The target is FAD assembly factor SdhE from a Gammaproteobacteria bacterium.

Target sequence: MSEPTYSVEKLRWRCRRGMLELDVLFQHYLSEHYPADDSADQQRFCDLLDEQDPVLQRWLLQGVEHPDPDFRPLISRIRSAY

Starting antibody Fv, with heavy chain (HC) and light chain (LC) each numbered sequentially: VH: QVQLQESGPGLVAPSQSLSITCTVSGFSLTIQRVNWVRQPPGKGLEWLGMIEPDGSTSYNSALKSRLSISKDNSKSQVFLKMNSLHTDDTARYYCARSNYSGKWYWGQGTTLTVSS VL: DIVLTQSPASLSASVGETVTITCRASGNIYNKLAWYQQKQGKSPQLLVYYASYLLDGVPSRFSGSGSGTQYSLKINSLQPDDFGSYYCQHFYSTPFTFGGGTKLEIK

Predicted structure:
């Protein structure tokens, strides 16, 4: 099971942020949801991995609502590890 | 680490066709979208079109009849073709990866001059 | 198609002044707006995305605001490095159009 250039293993490396709470959420999402999500949400996940950790902490850990409604279902799936 | 680099012919005669290649690295064309944007000398930015991961395309309606965007995922290349060139097509041509977040990543651009 | 109307087209200001550039969309773009700075001969450089999120490394004297159809870029305490052209762009739906640009000249 692989992606052409963003294999699950390559994404696993990008999910390691050095902050335990983010690492748990991203690795859970990658194993449980990412393979079944549609192409647009897989792209949105890759876009989230491009964000700075303080911004991600606001959306994923601190309850700040993501400004784009299209990201909100994805954010909910990522948060579902808890 | 995300990089995009445009290469093209530099100078083309009117009525001929343009072909510009965007070579990308640091991301996959099967996941990320790529856009073409141009900027005539001393003027603003004009969006030309986009190719999606699944190969579907969208174009600037004013230029749609003359534009074609395609890609080769295995070579990490995106191609812009434009037919029936005019001197007004003289511009710097950019390719750019467009995130849904609005954090676009741009190439350096390549200049096209349309002149006899 | 969404049209972005950017104003002013050109602006002259002194170091230390505060300036504001506006971008009006012809329809609601739901904060899917970016601001770019462009120096002559260079590619556009992103400053702000999602209307108000400052890209890491951009000085905090830059700020974006707005919603719906009305957006602004504010530059507090202008520095010599701030001269150049500024563009807004929406990324709500294709075509992803740009504003006409604002040329900012420092006196």
């Amino acid at each position: 099971m692989s992606e052409p250039t963003y294999s699950v293993e390559k994404l696993r490396w990008r999910c390691r942020r050095g902050m335990l709470e983010l690492d748990v959420l991203f690795q859970h999402y990658l194993s449980e949801h990412y393979p079944a999500d549609d192409s647009a949400d897989q792209q949105r996940f890759c876009d989230l991995l491009d964000e700075q950790d303080p911004v991600l902490q606001r959306w994923l850990l601190q309850g700040v609502e993501h400004p784009d409604p299209d990201f909100r279902p994805l954010i909910s799936r990522i948060r579902s590890a808890y | 680490q995300v990089q995009l680099q445009e290469s093209g012919p530099g100078l083309v005669a009117p009525s001929q066709s343009l072909s510009i290649t965007c070579t990308v690295s640091g991301f996959s064309l099967t996941i990320q979208r790529v856009n073409w944007v141009r900027q005539p000398p001393g003027k603003g930015l004009e969006w030309l079109g986009m190719i999606e991961p699944d190969g579907s395309t969208s174009y600037n309606s004013a230029l749609k009849s003359r534009l074609s965007i395609s890609k080769d995922n295995s070579k990490s290349q995106v191609f812009l073709k434009m037919n029936s060139l005019h001197t007004d097509d003289t511009a710097r041509y950019y390719c750019a990866r467009s995130n849904y977040s609005g954090k676009w990543y741009w190439g350096q651009g390549t200049t096209l001059t349309v002149s006899s | 198609d969404i049209v972005l109307t950017q104003s002013p087209a050109s602006l002259s200001a002194s170091v230390g002044e505060t300036v504001t550039i506006t971008c009006r969309a012809s329809g609601n773009i739901y904060n899917k707006l970016a601001w770019y700075q462009q120096k002559q001969g260079k590619s556009p450089q992103l400053l702000v995305y999602y209307a108000s999120y400052l890209l890491d490394g951009v000085p905090s004297r830059f700020s974006g605001s707005g919603s719906g159809t009305q957006y602004s870029l504010k530059i507090n305490s202008l520095q010599p490095d701030d001269f150049g052209s500024y563009y807004c762009q929406h990324f709500y739906s294709t075509p992803f159009t740009f504003g006409g640009g604002t040329k900012l000249e420092i006196k």

All structures and outcomes here are predicted by a model, and none has been measured.

## Design 1: LC Y50R

With LC Y50R, in CDR-L2, predicted affinity is much lower. The parent's tyrosine rests against target loop residues H66, P67 and D68, while the variant cannot be placed reliably on the target. Arginine might seem to suit D68, but a flexible, charged chain probably substitutes poorly for a flat ring against proline.

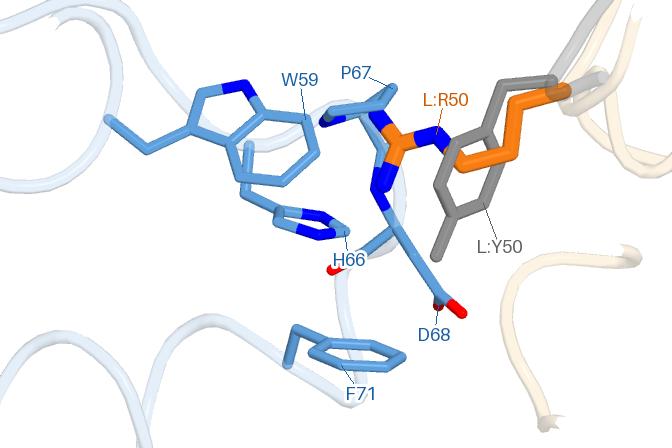
LC Y50R overlaid on the parent's pose near target H66, P67 and D68, with the old side chain gray, the new one orange and target residues blue. Dashes in these pictures mark polar contacts in a single prediction; some don't hold up in repeat predictions, and the text doesn't count them.

## Design 2: HC N99D

The CDR-H3 replacement HC N99D scores far below the parent. Asparagine hydrogen-bonds to target D47 and D50, and the variant's binding mode is uncertain. Aspartate keeps the shape but exchanges a hydrogen-bond donor for a negative charge, which these acidic residues would likely repel.

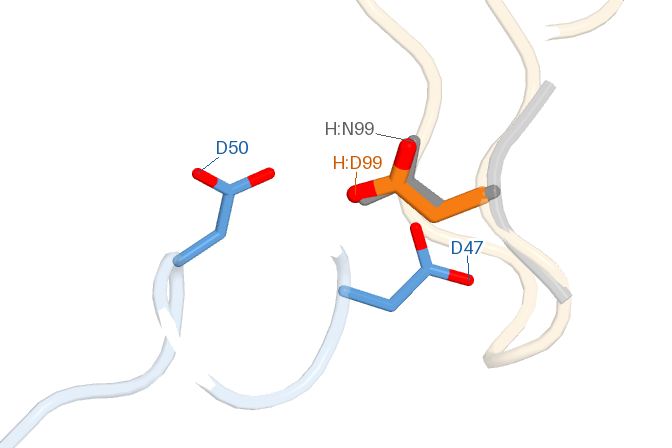
HC N99D overlaid on the parent's pose, beside target D47 and D50.

## Design 3: HC N99K and K103H

Together, HC N99K and HC K103H come out behind in the prediction. Besides removing N99, they remove a CDR-H3 lysine that hydrogen-bonds to the target's D50 backbone and forms a salt bridge with E51. Histidine is shorter and mostly neutral, and lysine may be too long for position 99. With no dependable structure, neither replacement can be singled out.

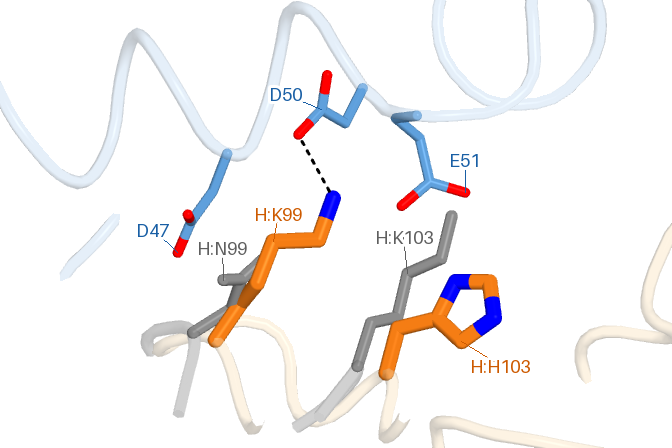
HC N99K and K103H with target D47, D50 and E51.

## Design 4: HC F27V and LC Y49W

Combining HC F27V with LC Y49W has a strongly negative predicted effect. HC F27 makes no lasting target contact, though it may support CDR-H1. The framework residue LC Y49 lies against target E51 and hydrogen-bonds to it, an arrangement that bulkier tryptophan may not reproduce. The model settles on no clear complex, and either replacement could be responsible.

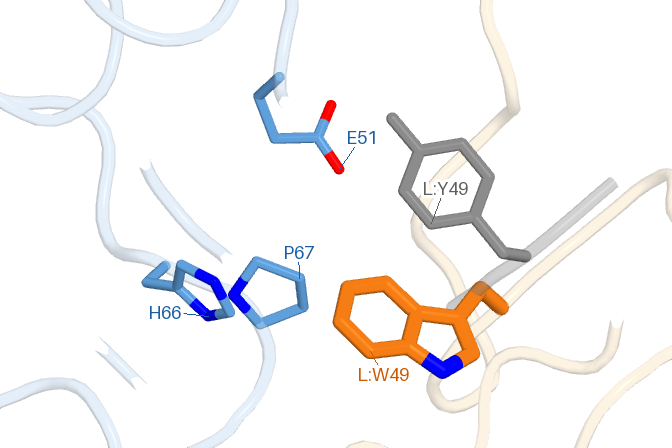
LC Y49W near target E51, H66 and P67.

## Design 5: LC Y49W and Y53F

The pair LC Y49W and LC Y53F is much less likely to bind, by the model. In the parent, Y53 of CDR-L2 touches target W59 and P67 and hydrogen-bonds to W59. Phenylalanine keeps the ring without the hydroxyl, but its new contacts are unresolved. Y49W appears in both this design and the previous one, making it a suspect without isolating it.

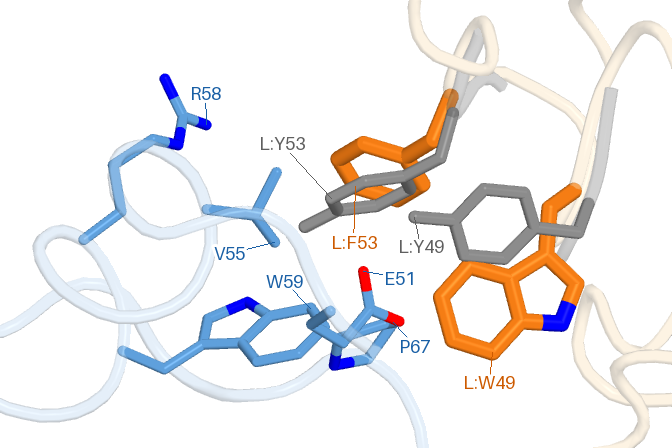
LC Y49W and Y53F overlaid on the parent's pose, near target E51, W59 and P67.

## Design 6: LC Y53R

On its own, LC Y53R falls far behind in the prediction. No trustworthy pose emerges. The tyrosine's neighbors, target W59 and P67, offer largely nonpolar surfaces, which an aromatic ring probably covers better than arginine does.

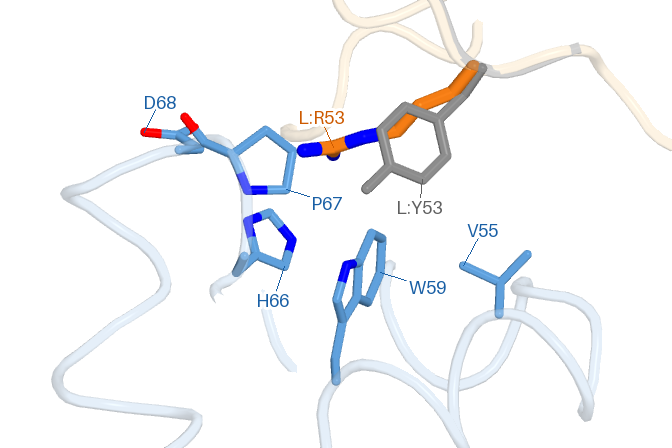
LC Y53R overlaid on the parent's pose, near target W59 and P67.

## Design 7: HC Y100W and LC Y50D

Predicted affinity is far lower with HC Y100W and LC Y50D. In CDR-H3, Y100 nestles against target A40, Q43, R44 and F71, while its backbone hydrogen-bonds to D47. Tryptophan may crowd this site, and aspartate at LC 50 would put a negative charge near target D68. Both explanations are tentative, since the variant's placement is unclear.

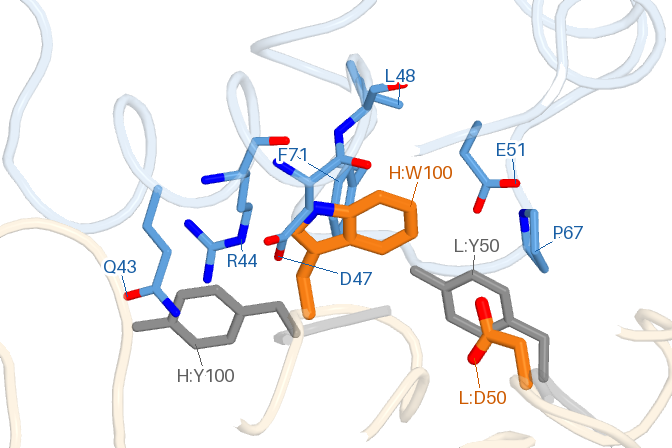
HC Y100W and LC Y50D overlaid on the parent's pose, near target Q43, R44, D47, P67 and F71.

## Design 8: HC S28R

HC S28R, in CDR-H1, scores below the parent. The serine has no consistent contact with the target, and the arginine variant yields no reliable complex, so the contacts do not explain this result.

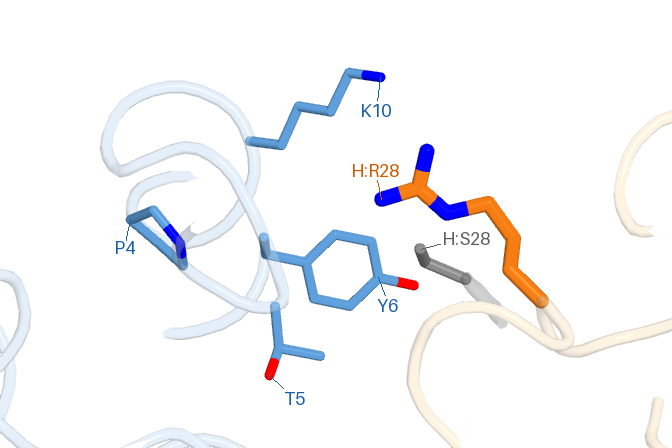
HC S28R near target P4, T5, Y6 and K10.

## Design 9: HC K103Y and LC D56M

For HC K103Y with LC D56M, the predicted effect is large and negative. Tyrosine cannot supply the lysine's salt bridge to target E51, while methionine replaces a CDR-L2 aspartate that touches target Q52. The lost positive charge is a plausible cause, although the pose is uncertain and the two effects cannot be separated.

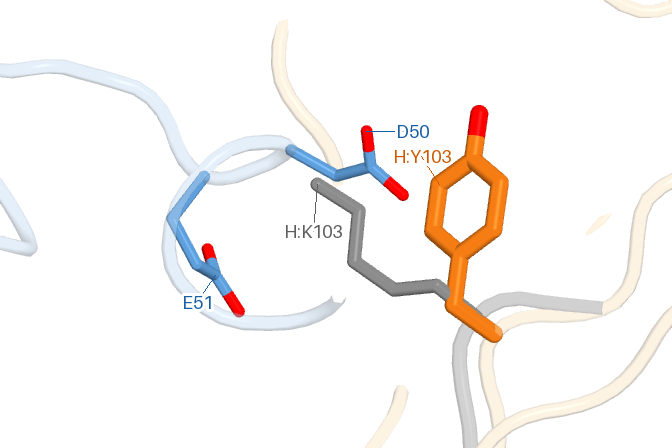
HC K103Y overlaid on the parent's pose, beside target D50 and E51.

## Design 10: HC N99Y

The model finds HC N99Y much less likely to bind. It offers no firm arrangement to replace the asparagine's hydrogen bonds with target D47 and D50. Acidic, basic and aromatic replacements have now all scored lower here, the basic one as part of a pair, suggesting a need for a compact, neutral donor.

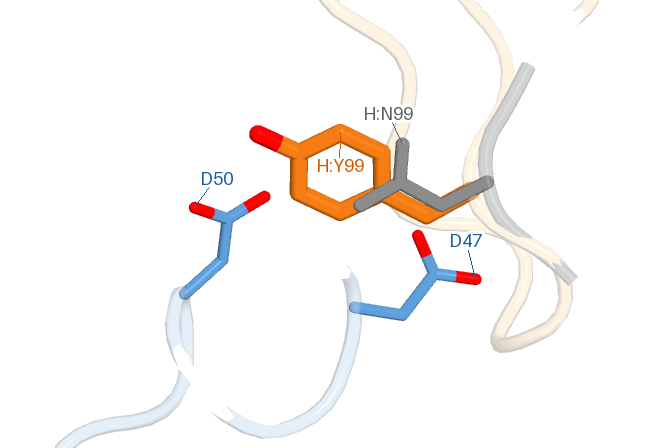
HC N99Y overlaid on the parent's pose, beside target D47 and D50.

## Design 11: HC Y100D

With HC Y100D, predicted affinity is lower. Aspartate could in principle pair with target R44, but no well-defined complex supports that. It likely leaves much of the tyrosine's space against target A40, Q43 and F71 empty, while bringing negative charge close to D47.

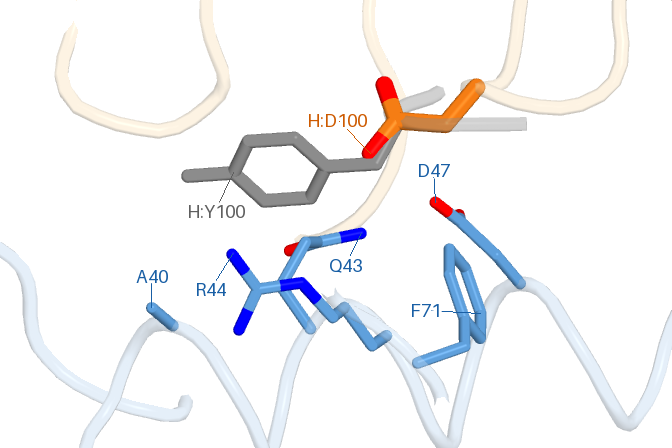
HC Y100D among target A40, Q43, R44, D47 and F71.

## Design 12: HC S101L

HC S101L, in CDR-H3, scores far above the parent. Serine only grazes target D47 and E51, whereas leucine reaches H66 and F71, apparently covering nonpolar surface that the small side chain leaves unused.

Other contacts shift too. HC Q32 now touches target C46, and HC R33 hydrogen-bonds to Q43. LC K32 stops packing against target D68, and LC Y50 no longer touches H66. This design becomes the parent.

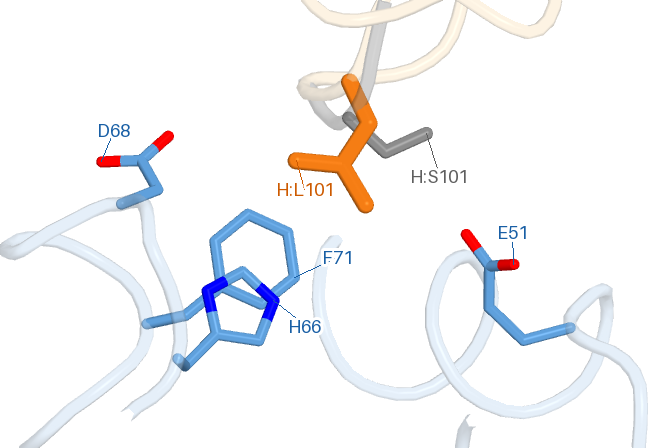
HC S101L near target E51, H66, D68 and F71.

## Design 13: HC P53T and L101F

Adding HC P53T and HC L101F puts the design ahead in the prediction. In CDR-H2, threonine keeps the proline's contact with target Q43 and adds a hydrogen bond to S39. Phenylalanine retains the leucine's contacts with target H66 and F71 and extends to W59 and P67, a ring-rich patch that plausibly suits an aromatic partner. HC Q32 loses its contact with target C46.

Either replacement, or both, could account for the gain. The pair is carried forward in the new parent.

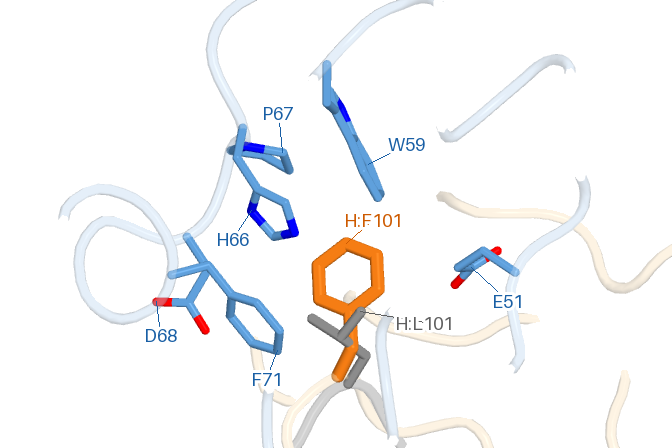
HC L101F among target W59, H66, P67 and F71.

## Design 14: HC Y100F and LC Y50R

HC Y100F together with LC Y50R comes out far behind in the prediction. One removes the hydroxyl from the ring beside target R44 and F71, and the other removes the ring lying on P67 and D68. The resulting pose is uncertain. Y50R alone scored far below the earlier parent, so this says little about Y100F itself.

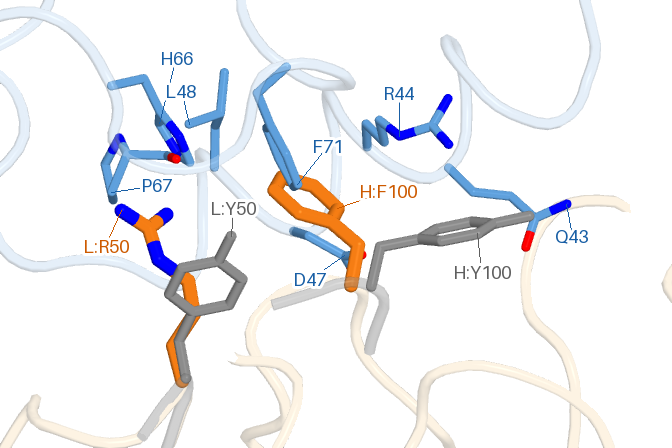
HC Y100F and LC Y50R overlaid on the parent's pose, near target Q43, R44, H66, P67 and F71.

## Design 15: LC Y50K

The predicted effect of LC Y50K is strongly negative. As with arginine, the model finds no convincing complex once the tyrosine on target P67 and D68 is gone. Ring packing appears to matter more here than a charge complementary to D68, which already pairs with LC K32.

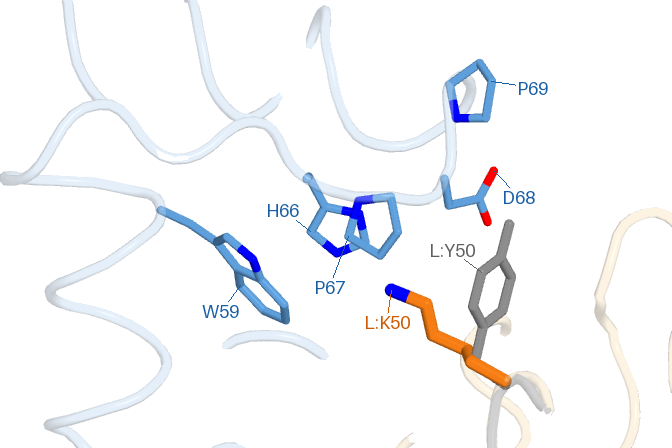
LC Y50K overlaid on the parent's pose, near target H66, P67 and D68.

## Design 16: LC D56L

LC D56L leaves predicted affinity about the same. In this parent, aspartate both touches and hydrogen-bonds to target Q52, and leucine keeps only the packing. The hydrogen bond may contribute little, or nonpolar contact may offset its loss. The parent keeps D56.

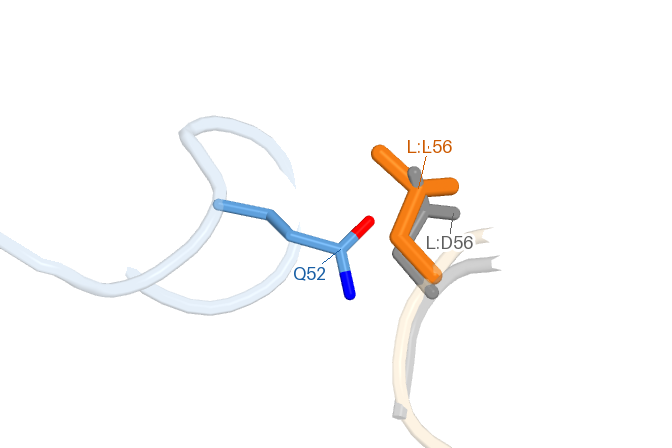
LC D56L beside target Q52.

## Design 17: HC Y100I

By the model, HC Y100I is far less likely to bind. Its contacts cannot be assigned with confidence. Isoleucine is hydrophobic, but its short, branched shape probably cannot span target A40, Q43, R44 and F71 as tyrosine does.

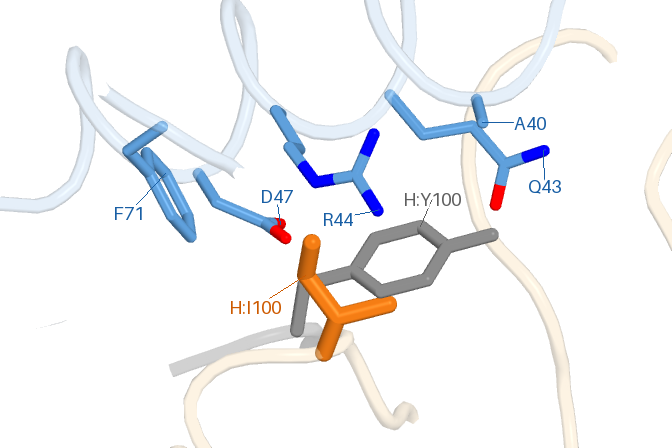
HC Y100I overlaid on the parent's pose, among target A40, Q43, R44, D47 and F71.

## The resulting antibody

Design 13 is the best overall, differing from the start by HC P53T and HC S101F. It scores far above the starting antibody, and its interface is predicted with confidence.

Final sequence: VH: QVQLQESGPGLVAPSQSLSITCTVSGFSLTIQRVNWVRQPPGKGLEWLGMIETDGSTSYNSALKSRLSISKDNSKSQVFLKMNSLHTDDTARYYCARSNYFGKWYWGQGTTLTVSS VL: DIVLTQSPASLSASVGETVTITCRASGNIYNKLAWYQQKQGKSPQLLVYYASYLLDGVPSRFSGSGSGTQYSLKINSLQPDDFGSYYCQHFYSTPFTFGGGTKLEIK

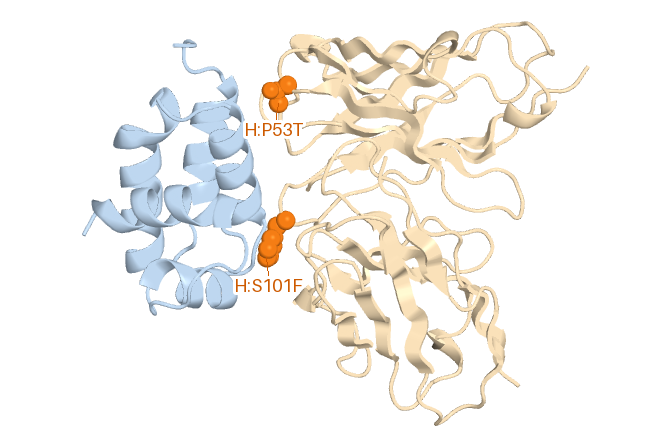
The whole final complex, with the target pale blue, the antibody pale orange and side chains that differ from the start as orange spheres.

## What this target wants

The predictions favor a large hydrophobic side chain at HC 101, facing target H66 and F71. Leucine gives the largest predicted gain, and phenylalanine also reaches W59 and P67 in the best design. They favor keeping tyrosine at LC 50 and LC 53, around target P67, and at HC 100, against A40, Q43, R44 and F71.

Along the target's acidic stretch of D47, D50 and E51, the model prefers the existing donors and positive charges: HC N99, R97 and K103, and LC Y49. R97 is never varied, and K103 and Y49 change only in pairs, so their individual importance is less certain. LC K32 forms salt bridges with target D68 and D70, while HC T30, I31, R33 and T53 extend the interface across S7, L11, S39, Q43 and C46. LC 56 tolerates either aspartate or leucine.

The predictions argue against trading the interface tyrosines for charged residues, even beside an opposite charge, and against isoleucine at HC 100. They also disfavor added bulk or charge at HC 99, and arginine at HC 28. The clearest modelled gain comes from enlarging a small side chain next to unused nonpolar target surface.